The binder covers a largely helical surface of a tautomerase family protein from Bacteroidota, where charged and polar side chains mix with hydrophobic ones beside a proline-containing loop. It is an antibody Fv, and each trial mutates the best design so far, called the incumbent. All structures and binding outcomes are computed, and none has been tested experimentally.

Target sequence: MPLIRISLSDSYQQETIDLVSSAIHQALIDVFRIPKDDYFHIIECLNEKYLKYPETYLGIKHSSKIVYIHIFAAKGRTIKQKKLLYKAITDNINADASIPPNEVIILLNEIEGKENWSFGNGAIQNPKHI

Starting Fv: VH: EVKLEESGAELVRPGASVTLSCAASGYTFTDYLIHWVKQPPVGGLEWIGTLLAEKDIPAYNQNFKGRATLTADKSSSTAYMELRSLTSEDSAVYYCTRGERSKGEKPTAYRFAYWGQGTSVTVSS VL: DIQMTQSPSSLSASLGGKVTITCQSSQDIGKYLGWYQHKPGKGPRLLIHYADKLAPDIPSRFSGSGSGRDYSFSISNLEPEDTATYYCLQKYEGPLTFGAGTKLELK

Co-folded model of the target and the binder:
Amino acid sequence: MPLIRISLSDSYQQETIDLVSSAIHQALIDVFRIPKDDYFHIIECLNEKYLKYPETYLGIKHSSKIVYIHIFAAKGRTIKQKKLLYKAITDNINADASIPPNEVIILLNEIEGKENWSFGNGAIQNPKHI
Amino acid sequence: EVKLEESGAELVRPGASVTLSCAASGYTFTDYLIHWVKQPPVGGLEWIGTLLAEKDIPAYNQNFKGRATLTADKSSSTAYMELRSLTSEDSAVYYCTRGERSKGEKPTAYRFAYWGQGTSVTVSS
Amino acid sequence: DIQMTQSPSSLSASLGGKVTITCQSSQDIGKYLGWYQHKPGKGPRLLIHYADKLAPDIPSRFSGSGSGRDYSFSISNLEPEDTATYYCLQKYEGPLTFGAGTKLELK
Repeated sequence: MPLIRISLSDSYQQETIDLVSSAIHQALIDVFRIPKDDYFHIIECLNEKYLKYPETYLGIKHSSKIVYIHIFAAKGRTIKQKKLLYKAITDNINADASIPPNEVIILLNEIEGKENWSFGNGAIQNPKHI
Repeated sequence: EVKLEESGAELVRPGASVTLSCAASGYTFTDYLIHWVKQPPVGGLEWIGTLLAEKDIPAYNQNFKGRATLTADKSSSTAYMELRSLTSEDSAVYYCTRGERSKGEKPTAYRFAYWGQGTSVTVSS
Repeated sequence: DIQMTQSPSSLSASLGGKVTITCQSSQDIGKYLGWYQHKPGKGPRLLIHYADKLAPDIPSRFSGSGSGRDYSFSISNLEPEDTATYYCLQKYEGPLTFGAGTKLELK
């Protein structure tokens, strides 16, 4: 069920972008235990002039290689699960797409209640999974 | 036991193409990436690219993009690299190596622990 | 691309001795560096990963250290089997890049 928005430079090759998307999805399967077919990704490939970032934030360096990841997921995961997810996403992206770990920024937005989602037909659905 | 078995030595003419193979065993082939590395007779090792076997997604070092093609046959657990338009500078030993896991387990700290024995390619006029 | 400057290019050492090899990266690589032993006719052998972690089944006489841009690799109590070429590899950012190698001979 989670919806993921990925924002990164259009200087990345399409194949690299596909590896990033796959890496994130695998981390969600492994750590958040989502069904493999719950693959909802929006990928925004932007000219570098539209990607703004601090060159150093909290001692962490960033560049035009930055990858912004917004995750909209159902409420209920623990802090330990969230820490494991952030690590898994970052490690998978580095392993699969060769992007430096410091370039990966993750924001997790939790949504309470299935009434805050609609997967089509203008209706609230009752999926059998969280 | 994880094993990567590479194809035999190749002697080829300039301008030709060659396809090298890397047969994997001892693990689930589609769970990992396969990387290819060039060792010229003089100089250091050079990374060529990677393939996510599960989804057939390659990524290339820019130096090899357009000349190298990475593919896999899932049914035989075999990765392939085709090199085209060969020159004497392509004379080298070529290795395959298993990259990071792509699914199912936590990433391990032991990156590139398993390598093939290498395939010698000689380009002569 | 990240350049890895490895030194020395070659060295000779005595059995039972110690050697140290260095790699300097062109930028901070966050300890995403491995050390490999390579012998002719065989694939490279992973010795050290994440700059300072011993790989499985590797004797503790092999060691690594460093951070940022500066990394070191040492072999103590040298044995005849240590005759090989040694490489560092950065895995921080693609394209993945190796040092030029260090040829070690034992006398």

Numbering is sequential along each chain and follows no antibody scheme. Binder residues are labelled heavy or light, and all others belong to the target.

## Trial 1

Heavy K55->R, heavy S102->F and light K91->V replace residues that only graze the target, at S22 and Y39, at Q26 and at N94, respectively. Following these mutations, predicted binding is enhanced, and the variant becomes the incumbent.

Heavy R55 rests against Y39, heavy F102 lies on D91 with a backbone hydrogen bond to N92, and light V91 makes a backbone hydrogen bond to N94. CDR-H3 also rearranges: heavy R101 takes over Q26 from heavy K103 and pairs with D96, heavy R111 reaches A95, and heavy G104 releases D30. Firmer contacts probably explain the gain, although no single mutation can be credited.

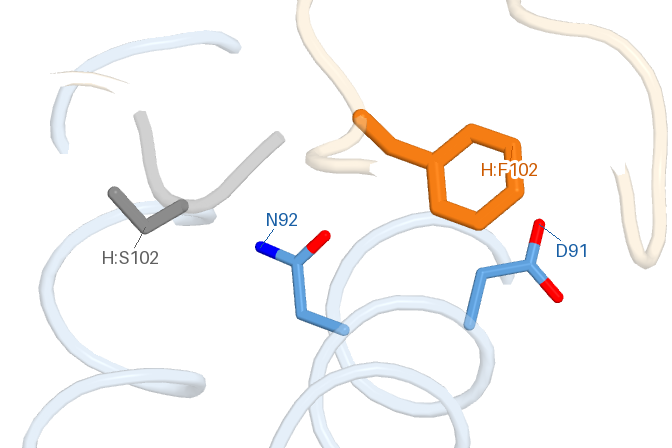
Heavy S102->F near target D91 and N92, with the old binder laid onto the new pose (old side chain gray, new orange, target blue). Only one of the repeated predictions is pictured each time, with dashes for its possible hydrogen bonds; the discussion ignores those that don't recur across predictions.

## Trial 2

Heavy H35->L alters a residue that skims A95, and heavy L52->I one that contacts L19. Light Y92->I removes a CDR-L3 ring that lies against P100 and P101 and hydrogen-bonds to N102. According to the prediction, the variant binds far worse than the incumbent.

Light I92 keeps the proline contacts and a backbone bond to N94 but loses N102. Heavy L35 has no stable partner, and heavy I52 adds D96 while heavy L33 loses it. A branched side chain may cover the prolines less well than a ring, but the heavy mutations could also be responsible.

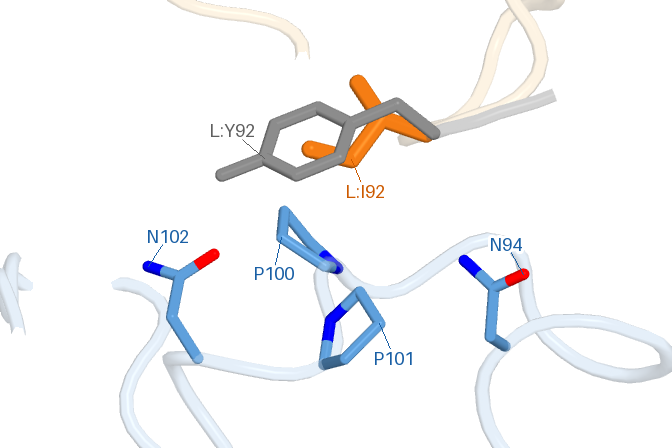
Light Y92->I with target N94, P100, P101 and N102.

## Trial 3

Heavy I57->G removes a CDR-H2 side chain touching E15, D18 and L19. It comes with light Y92->I, again at the prolines, and light G94->I, where the glycine bonds backbone to backbone with S98. The set is expected to weaken binding greatly.

The variant cannot be placed reliably on the target, so its contacts are unknown. Lost packing in one loop and crowding in the other are plausible causes.

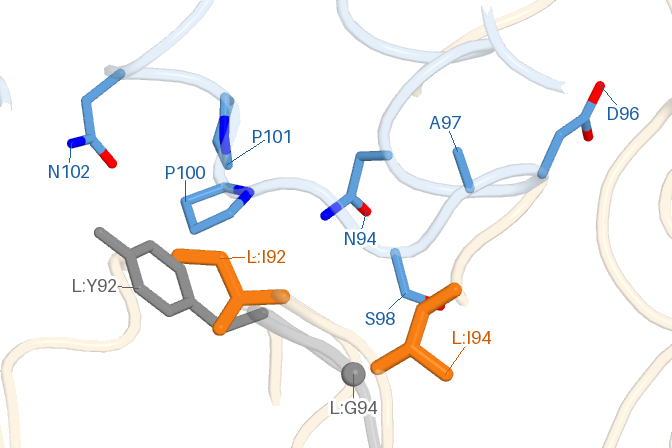
Light Y92->I and G94->I, laid onto the earlier design's pose, near target N94, S98, P100 and P101.

## Trial 4

Heavy P58->A changes a CDR-H2 residue in marginal contact with E15. The predicted result is an improvement, and the mutation is carried forward.

The alanine is just as peripheral, so contacts do not explain the gain. Removing the proline's backbone constraint may let the loop settle more comfortably.

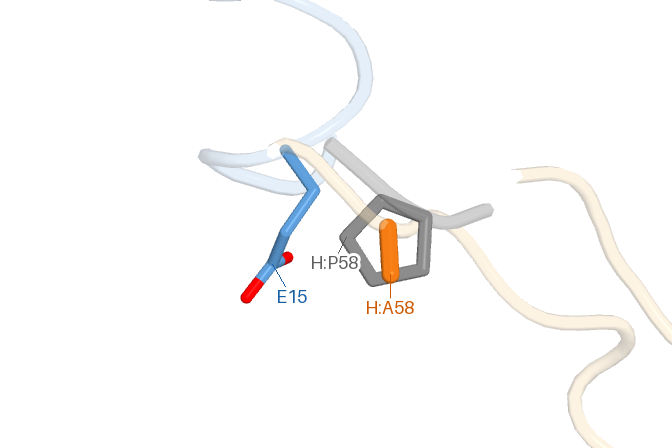
Heavy P58->A beside target E15.

## Trial 5

Heavy A59->N alters a residue that brushes E15, T16 and L19. Heavy R111->M replaces one that hydrogen-bonds to N94 and touches A95, and light Y32->I one that rests on N94 and P101. Modelled in complex with the target, the variant is seemingly a weaker binder.

Heavy N59 stays marginal, heavy M111 makes no lasting contact, and light I32 retains only P101. Withdrawing from N94 on both chains likely outweighs the contacts gained elsewhere.

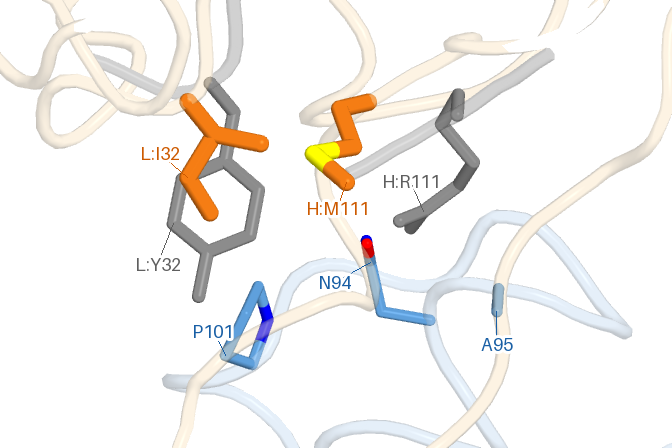
Light Y32->I and heavy R111->M with target N94, A95 and P101.

## Trial 6

The mutations are heavy R55->E, at the Y39 contact, heavy I57->H, over E15, D18 and L19, and heavy F102->R, whose ring only grazes D30 in the incumbent's model. Following these changes, computed binding is reduced.

Heavy E55 and heavy R102 both hydrogen-bond to S22, and heavy H57 loses E15. Heavy R102 forms a salt bridge with D96 as heavy R101 gives up its own. The new polar contacts apparently do not repay the lost packing.

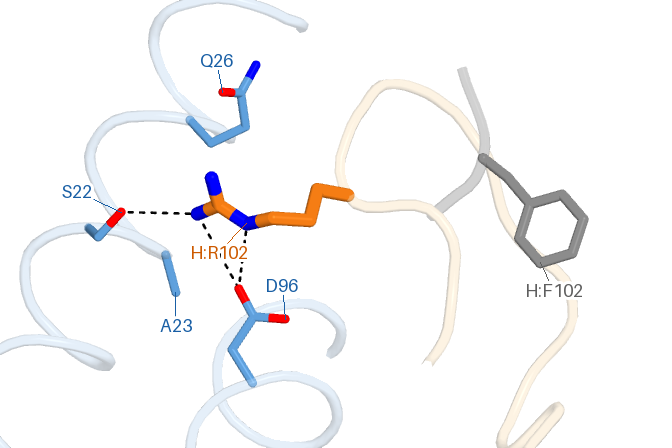
Heavy F102->R near target S22, Q26 and D96, with the old binder laid onto the new pose.

## Trial 7

Heavy L33->Y enlarges a CDR-H1 residue set against D96, heavy E105->Q neutralizes one that skims K87, and light Y92->V shrinks the side chain at P100, P101 and N102. The prediction has this variant binding far worse than the incumbent.

No dependable complex emerges. Crowding at D96 or poorer cover of the prolines could be the cause.

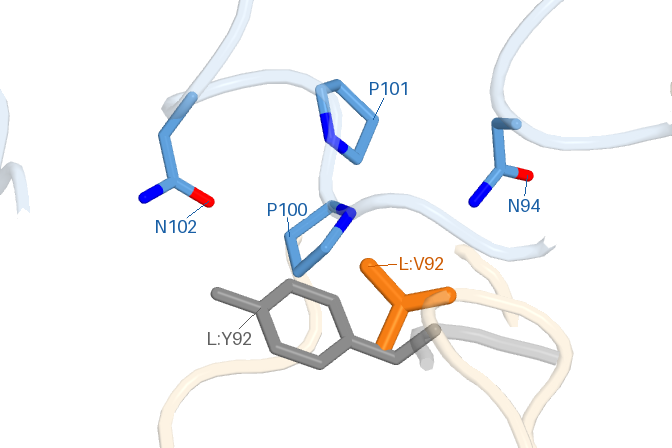
Light Y92->V with target N94, P100, P101 and N102.

## Trial 8

Heavy K106->E and P107->S alter CDR-H3, where the lysine brushes K87 and the proline has no stable partner. Light Y92->W changes the ring facing P100, P101 and N102. These mutations are expected to improve binding, and all pass into the incumbent.

Neither new heavy residue engages the target steadily. Light W92 keeps the backbone bond to N94 and spreads across P100, P101 and N102, without the hydrogen bond to N102. Aromatic faces suit proline rings, so broader cover may matter more than that bond, though the heavy mutations could contribute indirectly.

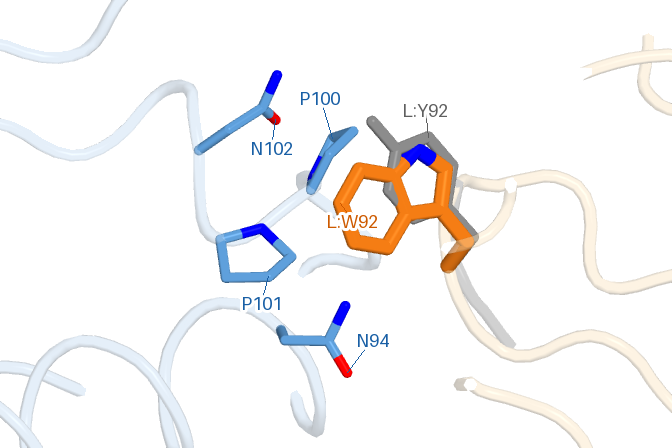
Light Y92->W with target N94, P100, P101 and N102.

## Trial 9

Heavy I57->P alone replaces the side chain spanning E15, D18 and L19. In summary, the prediction is a large setback.

The proline reaches only E15, and heavy R55 loses Y39. Isoleucine probably supplies hydrophobic cover for L19 that proline cannot, and proline may also distort CDR-H2.

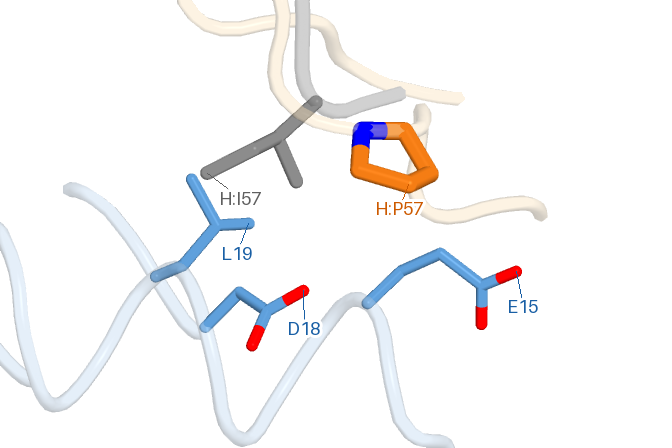
Heavy I57->P with target E15, D18 and L19.

## Trial 10

Heavy A58->K lengthens a residue near E15, and heavy T108->Y replaces a hydrogen-bond partner of K87. Light E93->T removes a glutamate that lies along target K65 and P100 and pairs with the lysine's charge. In the modelled complex, the variant appears to be a much weaker binder.

Heavy K58 remains marginal, heavy Y108 leans on K87 and D91, and light T93 keeps P100 but trades target K65 for the S98 backbone. With salt bridges also appearing elsewhere, the contacts do not readily explain so large a loss.

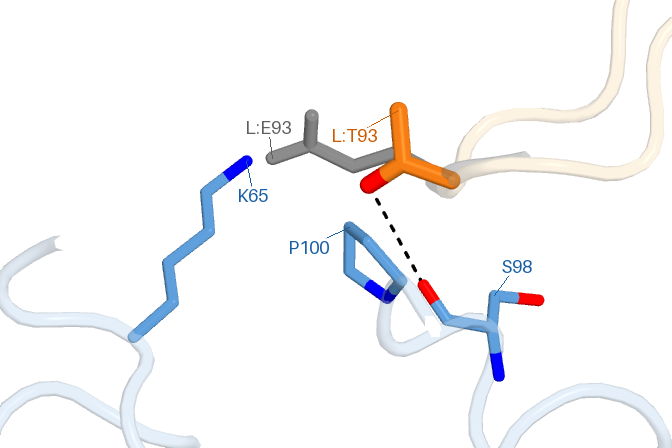
Light E93->T with target K65, S98 and P100.

## Trial 11

Light L96->M changes a CDR-L3 residue that just reaches S98. Following this mutation, predicted binding is essentially unaltered, and the incumbent stays.

Methionine touches S98 just as lightly, as might be expected for a conservative exchange with little target contact.

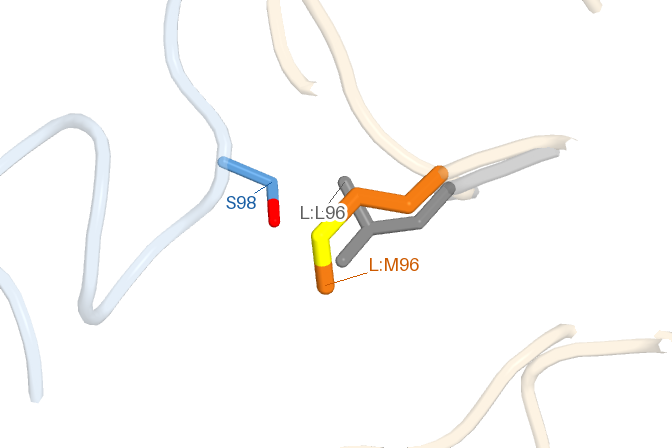
Light L96->M beside target S98.

## Trial 12

Heavy L52->W and A58->R enlarge residues at L19 and near E15, respectively. Heavy F102->A removes a ring that now lies across L84, K87, A88 and D91. According to the prediction, the variant binds far worse than the incumbent.

Heavy W52 meets S22 instead of L19, heavy R58 stays marginal, and heavy A102 keeps only D91, losing the backbone bond to N92 as well. Reduced hydrophobic packing at both sites is the likely cost.

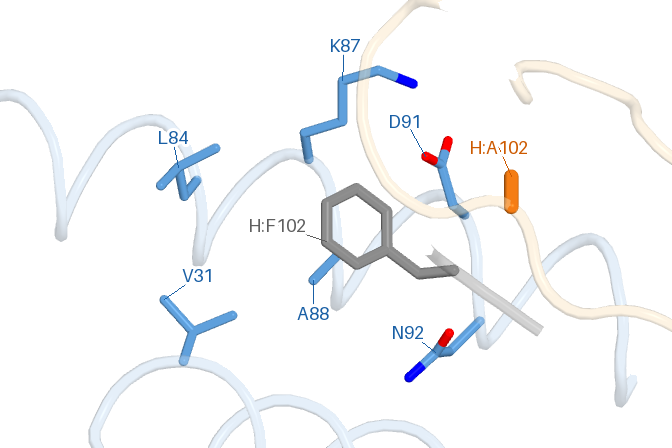
Heavy F102->A with target L84, K87, A88, D91 and N92.

## Trial 13

Heavy E100->R reverses a charge near A95, and heavy R101->Q replaces the arginine that touches Q26 and pairs with D96. Light G94->W adds bulk at the backbone bond to S98. Together they are expected to weaken binding sharply.

The binder shifts on the target. Heavy R100 takes over the D96 salt bridge, heavy Q101 disengages, and light W94 contacts L19, D96, A97 and S98, while heavy F102 loses K87, A88 and D91. Accommodating the tryptophan may pry CDR-H3 from its site, but the heavy mutations could do so too.

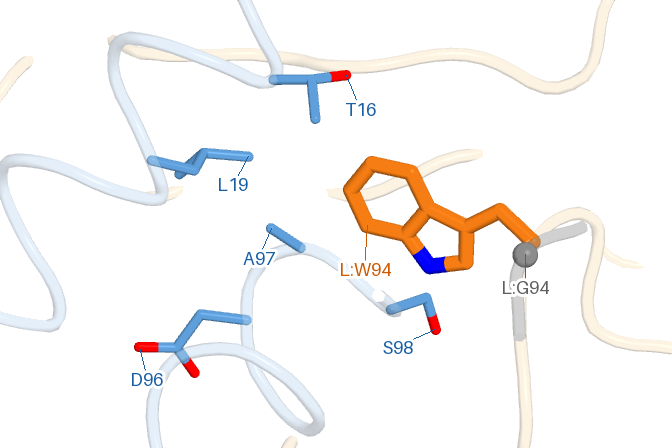
Light G94->W with target L19, D96, A97 and S98.

## Trial 14

Light E93->L removes the charge from the residue that contacts P100 and forms a salt bridge with target K65. The predicted outcome is a roughly neutral change, which is not carried forward.

Leucine still lies along target K65 and P100. This suggests that the salt bridge is dispensable when the packing is preserved.

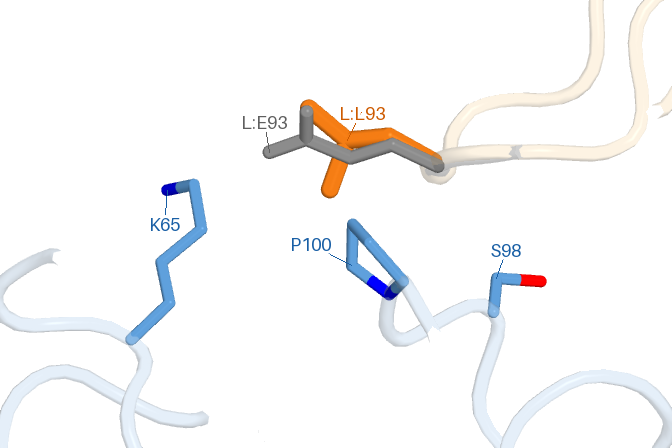
Light E93->L with target K65, S98 and P100.

## Trial 15

Heavy L33->W and L52->I alter the leucines at D96 and L19, and light Y32->V removes the ring at N94 and P101. Modelled with the target, the variant seems a far weaker binder.

Its placement is too uncertain to assign contacts. Excess bulk at D96 and lost cover of N94 would be consistent with trials 7 and 5, but neither is isolated.

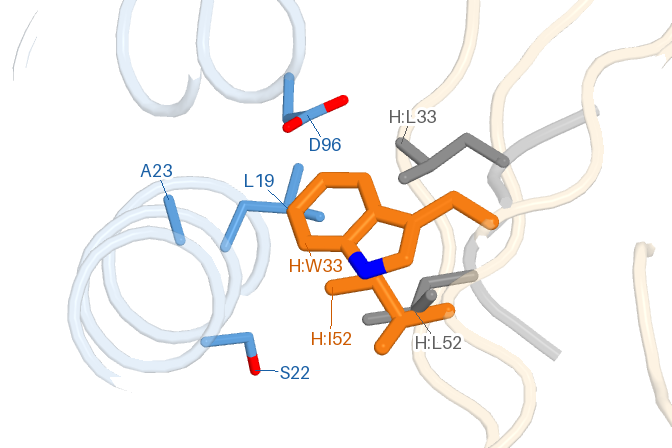
Heavy L33->W and L52->I with target L19, S22, A23 and D96.

## The final design and what the target favors

The best design is the trial 8 variant, carrying heavy K55->R, P58->A, S102->F, K106->E and P107->S with light K91->V and Y92->W. It is predicted to bind far better than the starting Fv, and its interface is modelled with confidence.

Final Fv: VH: EVKLEESGAELVRPGASVTLSCAASGYTFTDYLIHWVKQPPVGGLEWIGTLLAERDIAAYNQNFKGRATLTADKSSSTAYMELRSLTSEDSAVYYCTRGERFKGEESTAYRFAYWGQGTSVTVSS VL: DIQMTQSPSSLSASLGGKVTITCQSSQDIGKYLGWYQHKPGKGPRLLIHYADKLAPDIPSRFSGSGSGRDYSFSISNLEPEDTATYYCLQVWEGPLTFGAGTKLELK

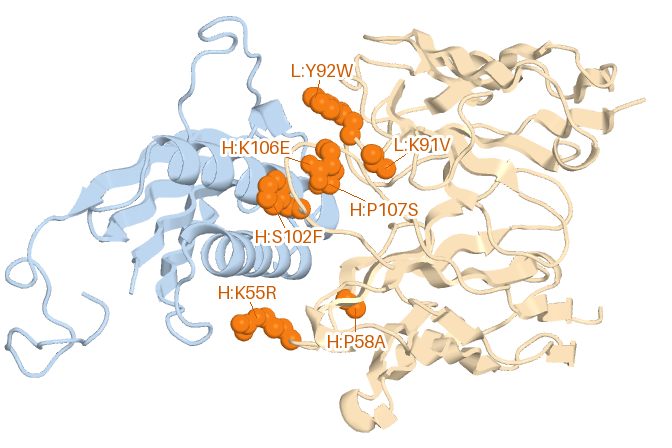
The final complex, with the target pale blue, the binder pale orange and side chains that differ from the start as orange spheres.

The predictions favor aromatic residues at light 92 and light 32 around N94, P100 and P101, with heavy R111 hydrogen-bonding to N94. In CDR-H3 they also favor phenylalanine at heavy 102 against the helix from L84 to D91, although its placement varies between models, and arginine at heavy 101 opposite D96. In CDR-H2 they favor aliphatic residues at heavy 52 and 57 over L19, arginine at heavy 55 against Y39, and alanine over proline at heavy 58. Light 93 accepts glutamate or leucine, and light 96 leucine or methionine.

The predictions disfavor proline at heavy 57. Less certainly, because these mutations come only in combinations, they disfavor glycine or histidine there, small branched residues at light 32 and 92, large aromatics at heavy 33, and bulk in place of light G94. Added polar contacts do not appear to compensate for disturbing the close packing at these positions.